Mutations in a minibinder against a putative cyanobacterial nucleotidyltransferase

The binder covered a hydrophobic helix face with charged flanks, a neighboring strand and adjoining residues on its target, a putative nucleotidyltransferase from Cyanophyceae. All structures and changes in binding were computed, and none was checked by experiment.

Target sequence: MAIQKLPLNRELPIELPPAKMAEFCQRWKVEEFYLFGSVLREDFRPDSDIDVMVKFKPNAGWGLLEIVRMKRELETWLERPVDLITKKAIEQSPNWIRQQEILETAQMIYVAG

Starting binder, a three-helix design: SVEEYREFIERMFYGGSLEELEEQKRRLEYQLENDGSLSEEDRETARLLVRALRQMIRELKARQ

Modelled complex:
């Protein structure tokens, strides 16, 4: 299923320089990086958490401690809490309505070449 | 908190099998015992993750 559009025609309220995003994703072996949730909507507040969905490369091999480190790095970069979820966990969720909402509205920020 | 790390684990491994959770716990326990380079923050994180995994594993075993 392709990610088609933002819910609204507006700039993201956070800065994600492409070179920094690429460096981050290459270092953490991220194949796909998405934003979803309130950051893509008008109800995003300065104190809102950032919802991030990632797909790791098949050979990433990260354990839970390493993934917490990655999450903390993102939180330092974005200066707010990050709610991190894997694309696999979303795709395997029994909540079909939530799954569809996230996958249809998520915005891809990075994809590995 | 342990509850926050349980939610984190679910976000990484939704519906994770007992085998997958046990493997993650063994990895953390190995790191705690053998990786002298872990910061105190990393060590505390790993301890909380092990506690969360232990709870989740206990609950899965009780269902079997």
């Amino acid at each position: 299923m392709a990610i088609q559009k933002l819910p609204l025609n507006r700039e993201l309220p956070i800065e994600l320089p492409p070179a920094k995003m690429a460096e981050f994703c290459q270092r953490w072996k991220v194949e796909e990086f998405y934003l979803f949730g309130s950051v893509l909507r008008e109800d995003f507040r300065p104190d809102s958490d950032i919802d991030v969905m990632v797909k790791f490369k098949p050979n990433a091999g990260w354990g839970l401690l390493e993934i917490v480190r990655m999450k903390r790095e993102l939180e330092t970069w974005l200066e707010r809490p990050v709610d991190l979820i894997t694309k696999k966990a979303i795709e395997q969720s029994p909540n079909w309505i939530r799954q569809q909402e996230i996958l249809e509205t998520a915005q891809m920020i990075y994809v590995a070449g | 908190s342990v509850e926050e790390y349980r939610e984190f684990i679910e976000r990484m491994f939704y519906g994770g099998s007992l085998e997958e959770l046990e493997e993650q716990k063994r990895r953390l326990e190995y790191q705690l015992e053998n990786d002298g380079s872990l910061s105190e923050e990393d060590r505390e994180t790993a301890r909380l993750l092990v506690r969360a995994l232990r709870q989740m594993i206990r609950e899965l075993k009780a269902r079997q």

The target helix presented L64, L65, I67 and V68 alongside E66, R69 and R72, and the strand ran from D83 to T86. Each step mutated the incumbent, the best binder so far.

Step 1 introduced I to F at position 9, Y to R at 14, Q to E at 31 and E to R at 41, which greatly decreased predicted affinity. Binder Q31 had hydrogen-bonded to target E66, and binder E41 had formed a salt bridge with target R72. Both replacements put like charges together, a plausible source of the loss. Binder F9 still met target L64, and binder R14 kept most of the tyrosine's contacts.

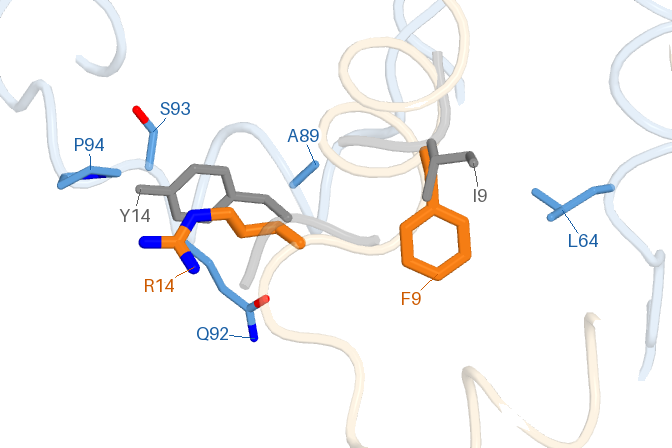
Y to R at 14 and I to F at 9 near target L64, A89, Q92 and P94, with old side chains gray, new ones orange and target residues blue. Each close-up shows one of several predicted models, with close polar atoms joined by dashes; the text follows the consensus of the predictions, so the two can differ.

Step 2 combined E to P at position 4 with Y to G at 14, and predicted affinity improved. Position 4 made no steady target contact either way. Loop residue Y14 had rested against target A89, Q92, S93 and P94, whereas glycine only grazed A89 and Q92. Binder E20 gained a salt bridge to target K88, perhaps because the loop could settle differently. This variant became the incumbent.

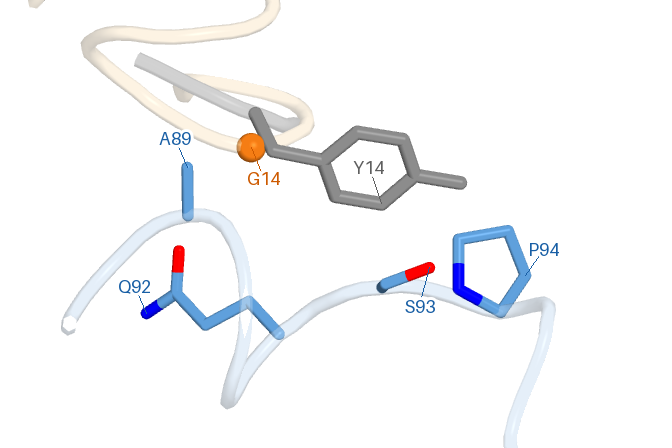
Y to G at 14, with target A89, Q92, S93 and P94.

In step 3, R to E at position 11, Q to S at 31, L to F at 38 and L to M at 49 rendered the binder much less potent in prediction. Binder E11 found a salt bridge with target R98 but left target L84. Binder S31 and R27 both lost hold of target E66. Added hydrophobic contact from binder F38 and M49 apparently did not compensate.

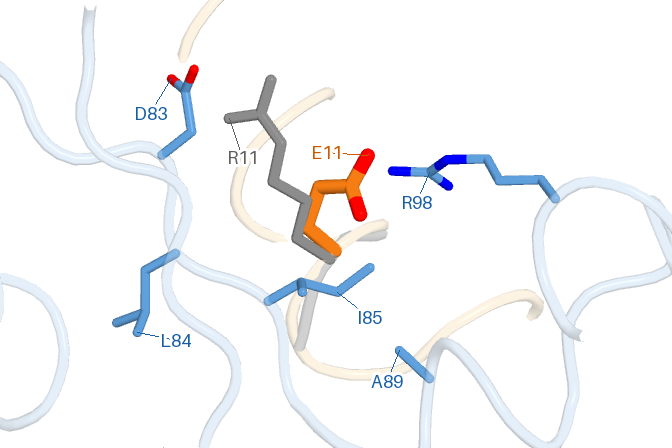
R to E at 11, with target D83, L84, I85 and R98.

When step 4 modeled F to I at position 8 and R to I at 11, the complex was strongly destabilized. In the first helix, the F8 ring had spanned target L64, I67, V68 and K71, while the smaller isoleucine reached only V68. Binder I11 lost the backbone hydrogen bonds to target T86. Either loss could have been responsible.

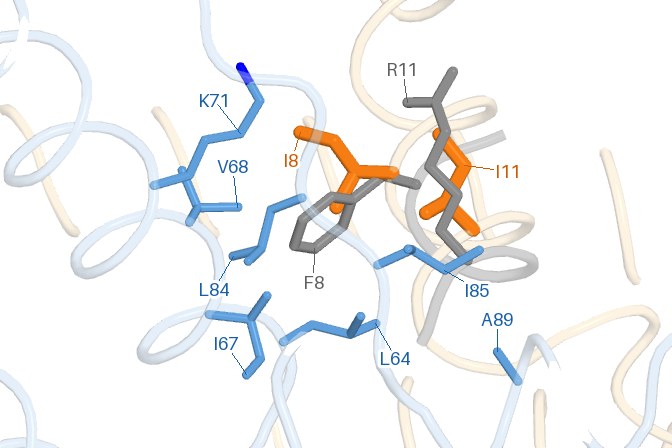
F to I at 8 and R to I at 11, with target L64, I67, V68, K71, L84 and I85.

The step 5 variant, with A to E at position 46 and L to Y at 53, was predicted to be a far worse binder than the incumbent. It could not be placed reliably on the target, so its contacts offered no explanation. In the third helix, A46 had lain near target L65 and L53 against target L64, where added charge or bulk may have fitted poorly.

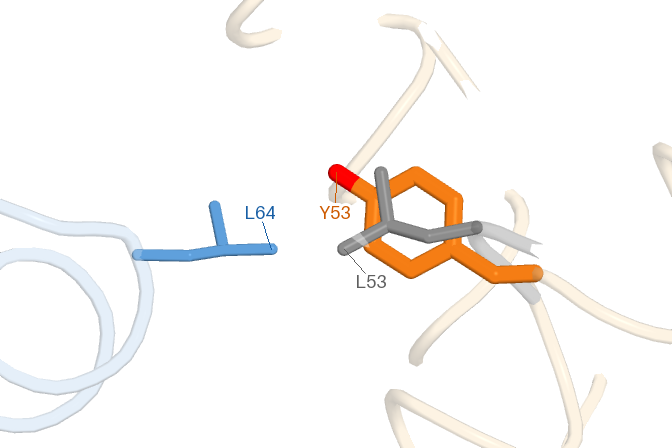
L to Y at 53, with target L64.

Step 6 made F to W at position 13, Q to S at 24, R to A at 27 and L to H at 53, and the result was a decline in predicted binding. Binder positions 13, 24 and 53 all loosened or lost their contact with target L64. Alanine also removed the hydrogen bond from binder R27 to the target G61 backbone and its salt bridge to target E66. Both the hydrophobic center and its polar rim had thinned.

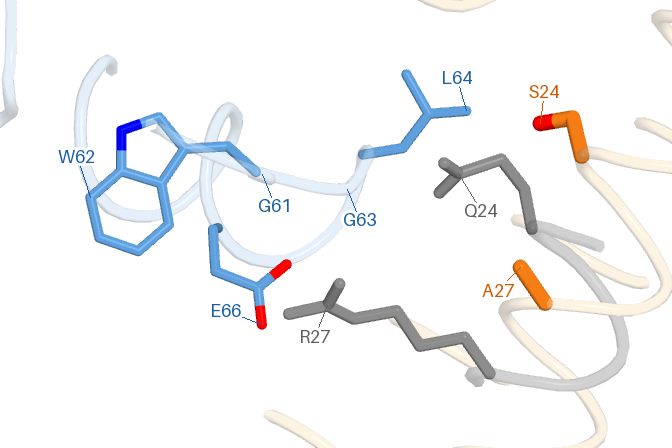
R to A at 27 and Q to S at 24, with target G61, G63, L64 and E66.

Introducing M to H at position 12, Q to W at 24, R to S at 27 and T to W at 45 in step 7 sharply lowered predicted affinity. The flexible M12 side chain had linked the target's helix and strand, but histidine lay against only I67. Binder positions 24, 27 and 45 lost their polar bonds, and binder R11 lost its backbone pairing with target T86.

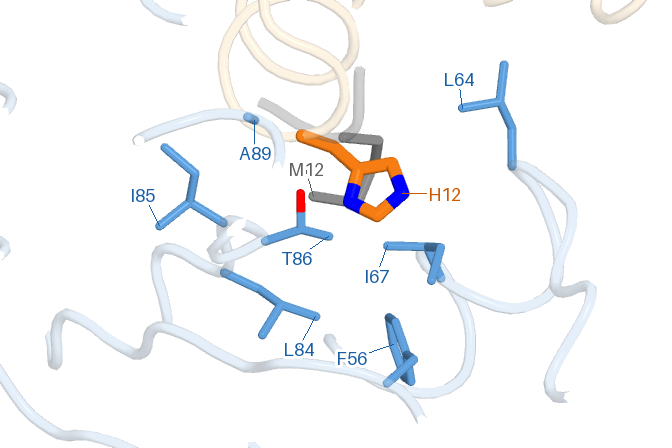
M to H at 12, with target L64, I67, L84, I85 and T86.

Step 8 brought R to Y at position 11, E to D at 20, L to D at 28 and A to G at 46, and computed affinity fell steeply. Binder Y11 lay along the target strand without the backbone bonds to T86. Binder D20 kept the bridge to target K88. Binder D28 hydrogen-bonded to the backbone of target L64 and L65, although burying its charge there may have been costly.

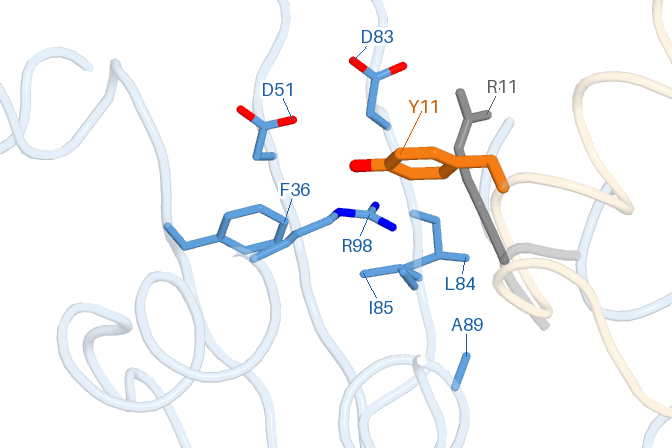
R to Y at 11, with target D83, L84 and I85.

In step 9, E to A at position 10, E to A at 20, Q to N at 31 and T to V at 45 left the binder less potent in prediction. Position 10 stayed marginal, but the other mutations removed polar links to target K88, E66 and R72, respectively. Valine resembles threonine in shape and still touched target V68, but it lacked the hydroxyl that had bonded to R72.

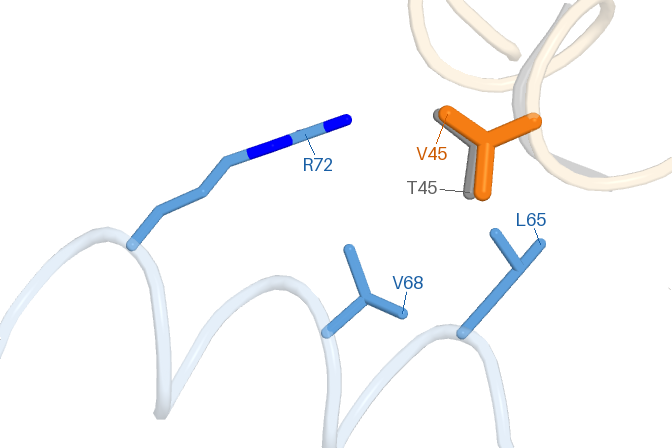
T to V at 45, with target L65, V68 and R72.

When step 10 modeled R to K at position 11, R to D at 26, E to D at 41 and L to F at 49, the complex was stabilized. Binder K11 kept the backbone bonds to target T86 and formed a salt bridge with target D83. The larger F49 covered target V68 as well as L64. Binder D26 made no steady contact, and the shorter D41 gave up target R72. The gain plausibly came from K11 or F49, though neither was tested alone. This variant became the incumbent.

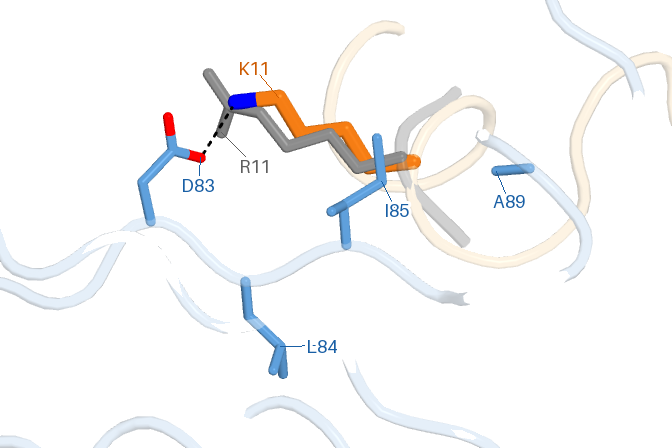
R to K at 11, with target D83, L84 and I85.

The step 11 variant, with Q to H at position 24 and L to M at 28, was a worse predicted binder than the incumbent. In the second helix, M28 reached target L64 in addition to L65. However, H24 lost the glutamine's contact with target L64, including a hydrogen bond to its backbone.

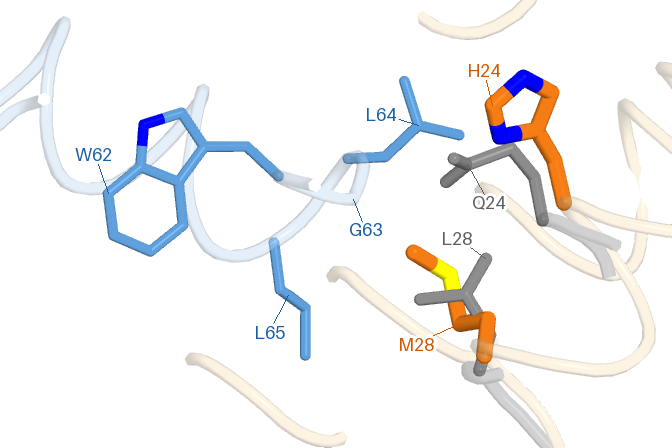
Q to H at 24 and L to M at 28, with target G63, L64 and L65.

Step 12 made P to E at position 4, M to A at 12, L to I at 18 and D to E at 42, with no clear shift in predicted binding. Positions 4 and 18 lay off the interface, and binder E42 kept a bridge to target R69. Binder A12 shed the methionine's side-chain contacts but retained its backbone bond to target T86, suggesting that the bond mattered more. Binder Q24 also disengaged, so its contacts were not indispensable. The incumbent was kept.

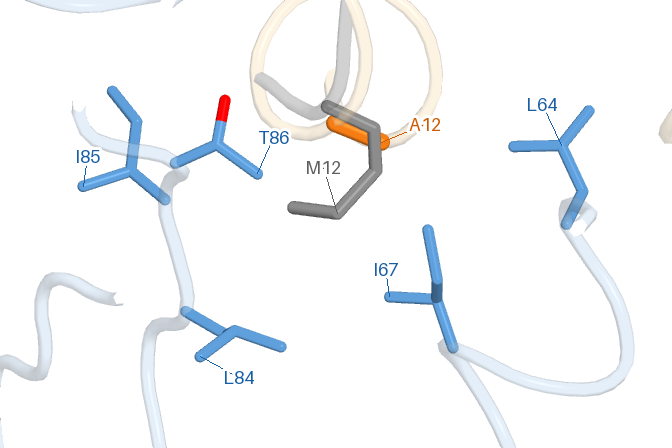
M to A at 12, with target I67, L84, I85 and T86.

Introducing F to M at position 13, L to Y at 28, Q to A at 31 and L to F at 38 in step 13 decreased predicted affinity. Binder M13 left target L64, and binder A31 could not hydrogen-bond to target E66. Binder F38 still met target L65, while new bonds from binder Y28 to the backbone of target L64 and L65 seemed insufficient to offset the losses.

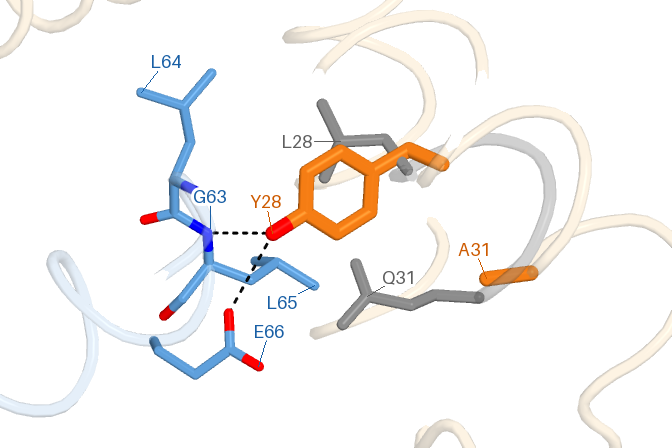
L to Y at 28 and Q to A at 31, with target G63, L64, L65 and E66.

Step 14 paired M to N at position 12 with Q to L at 24, and predicted affinity diminished greatly. Binder N12 bonded to the backbone of target L84 and T86, while binder K11 lost its own bonds to T86. Unlike alanine, the polar asparagine may have competed for the strand edge. Binder L24 touched target L64 but could not bond to its backbone.

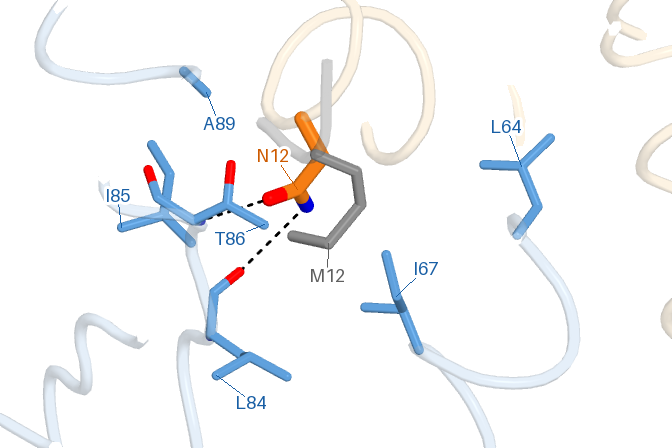
M to N at 12, with target I67, L84, I85 and T86.

In step 15, F to G at position 8, M to L at 12, F to P at 13 and E to K at 20 rendered the binder far less potent in prediction. Glycine removed the ring that had covered the target helix. Binder L12 lost the target strand, binder P13 left target L64, and the charge reversal at 20 broke the bridge to target K88.

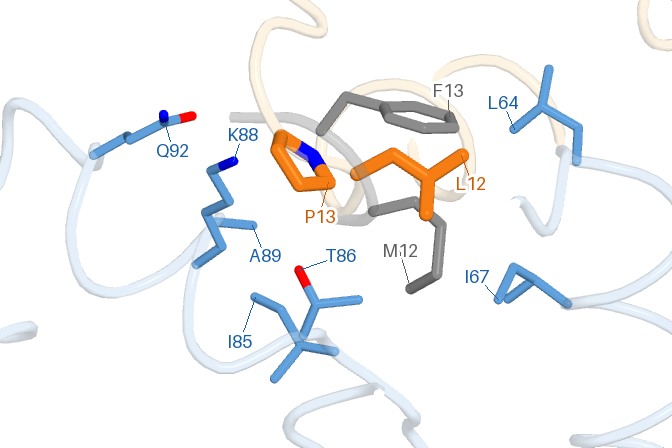
M to L at 12 and F to P at 13, with target L64, I67, I85, T86 and K88.

When step 16 modeled L to Y at position 38 and D to S at 42, the complex was essentially unaffected. Loop residue Y38 rested on target L65 as the leucine had. Binder S42 lost the salt bridges to target R69 and R72, which may have contributed little. The incumbent was kept.

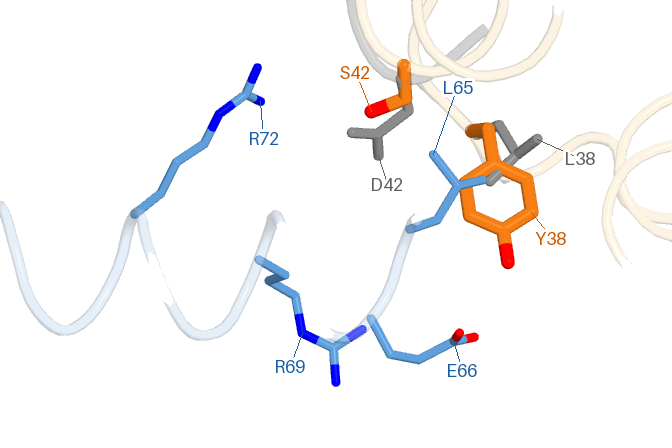
L to Y at 38 and D to S at 42, with target L65, R69 and R72.

The best design came from step 10 and carried P4, K11, G14, D26, D41 and F49. It was predicted to bind better than the starting binder, with a confidently modeled interface.

Final sequence: SVEPYREFIEKMFGGGSLEELEEQKDRLEYQLENDGSLSEDDRETARLFVRALRQMIRELKARQ

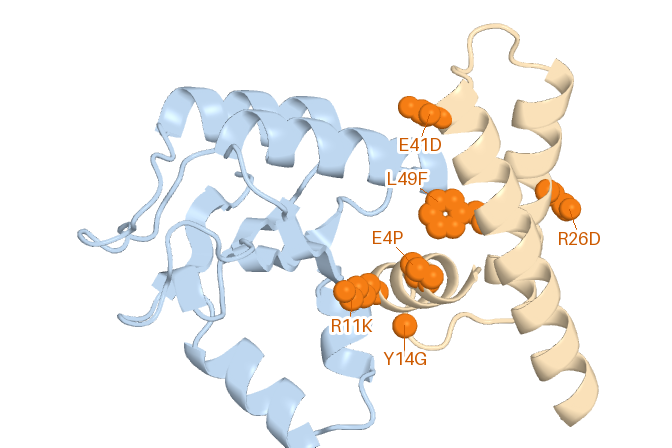
The final complex, with the target pale blue, the binder pale orange and side chains that differ from the start as orange spheres.

The predictions favored hydrophobic cover over target L64, I67 and V68, supplied by phenylalanines at binder positions 8, 13 and 49. They also favored backbone bonds from binder positions 11 and 12 to target T86, with lysine at 11 facing D83 and methionine or alanine at 12. At the rim, the preferred binder residues were E20 opposite target K88, Q24 at the L64 backbone, and R27 and Q31 opposite E66. Binder positions 38 and 42 tolerated change, and 14 needed no large side chain. Disfavored variants shrank F8, put polar side chains at 12, disturbed the strand pairing, added charge near target L65, or set like charges against target E66 and R72. Because mutations always came in groups, these preferences for individual positions remained inferences.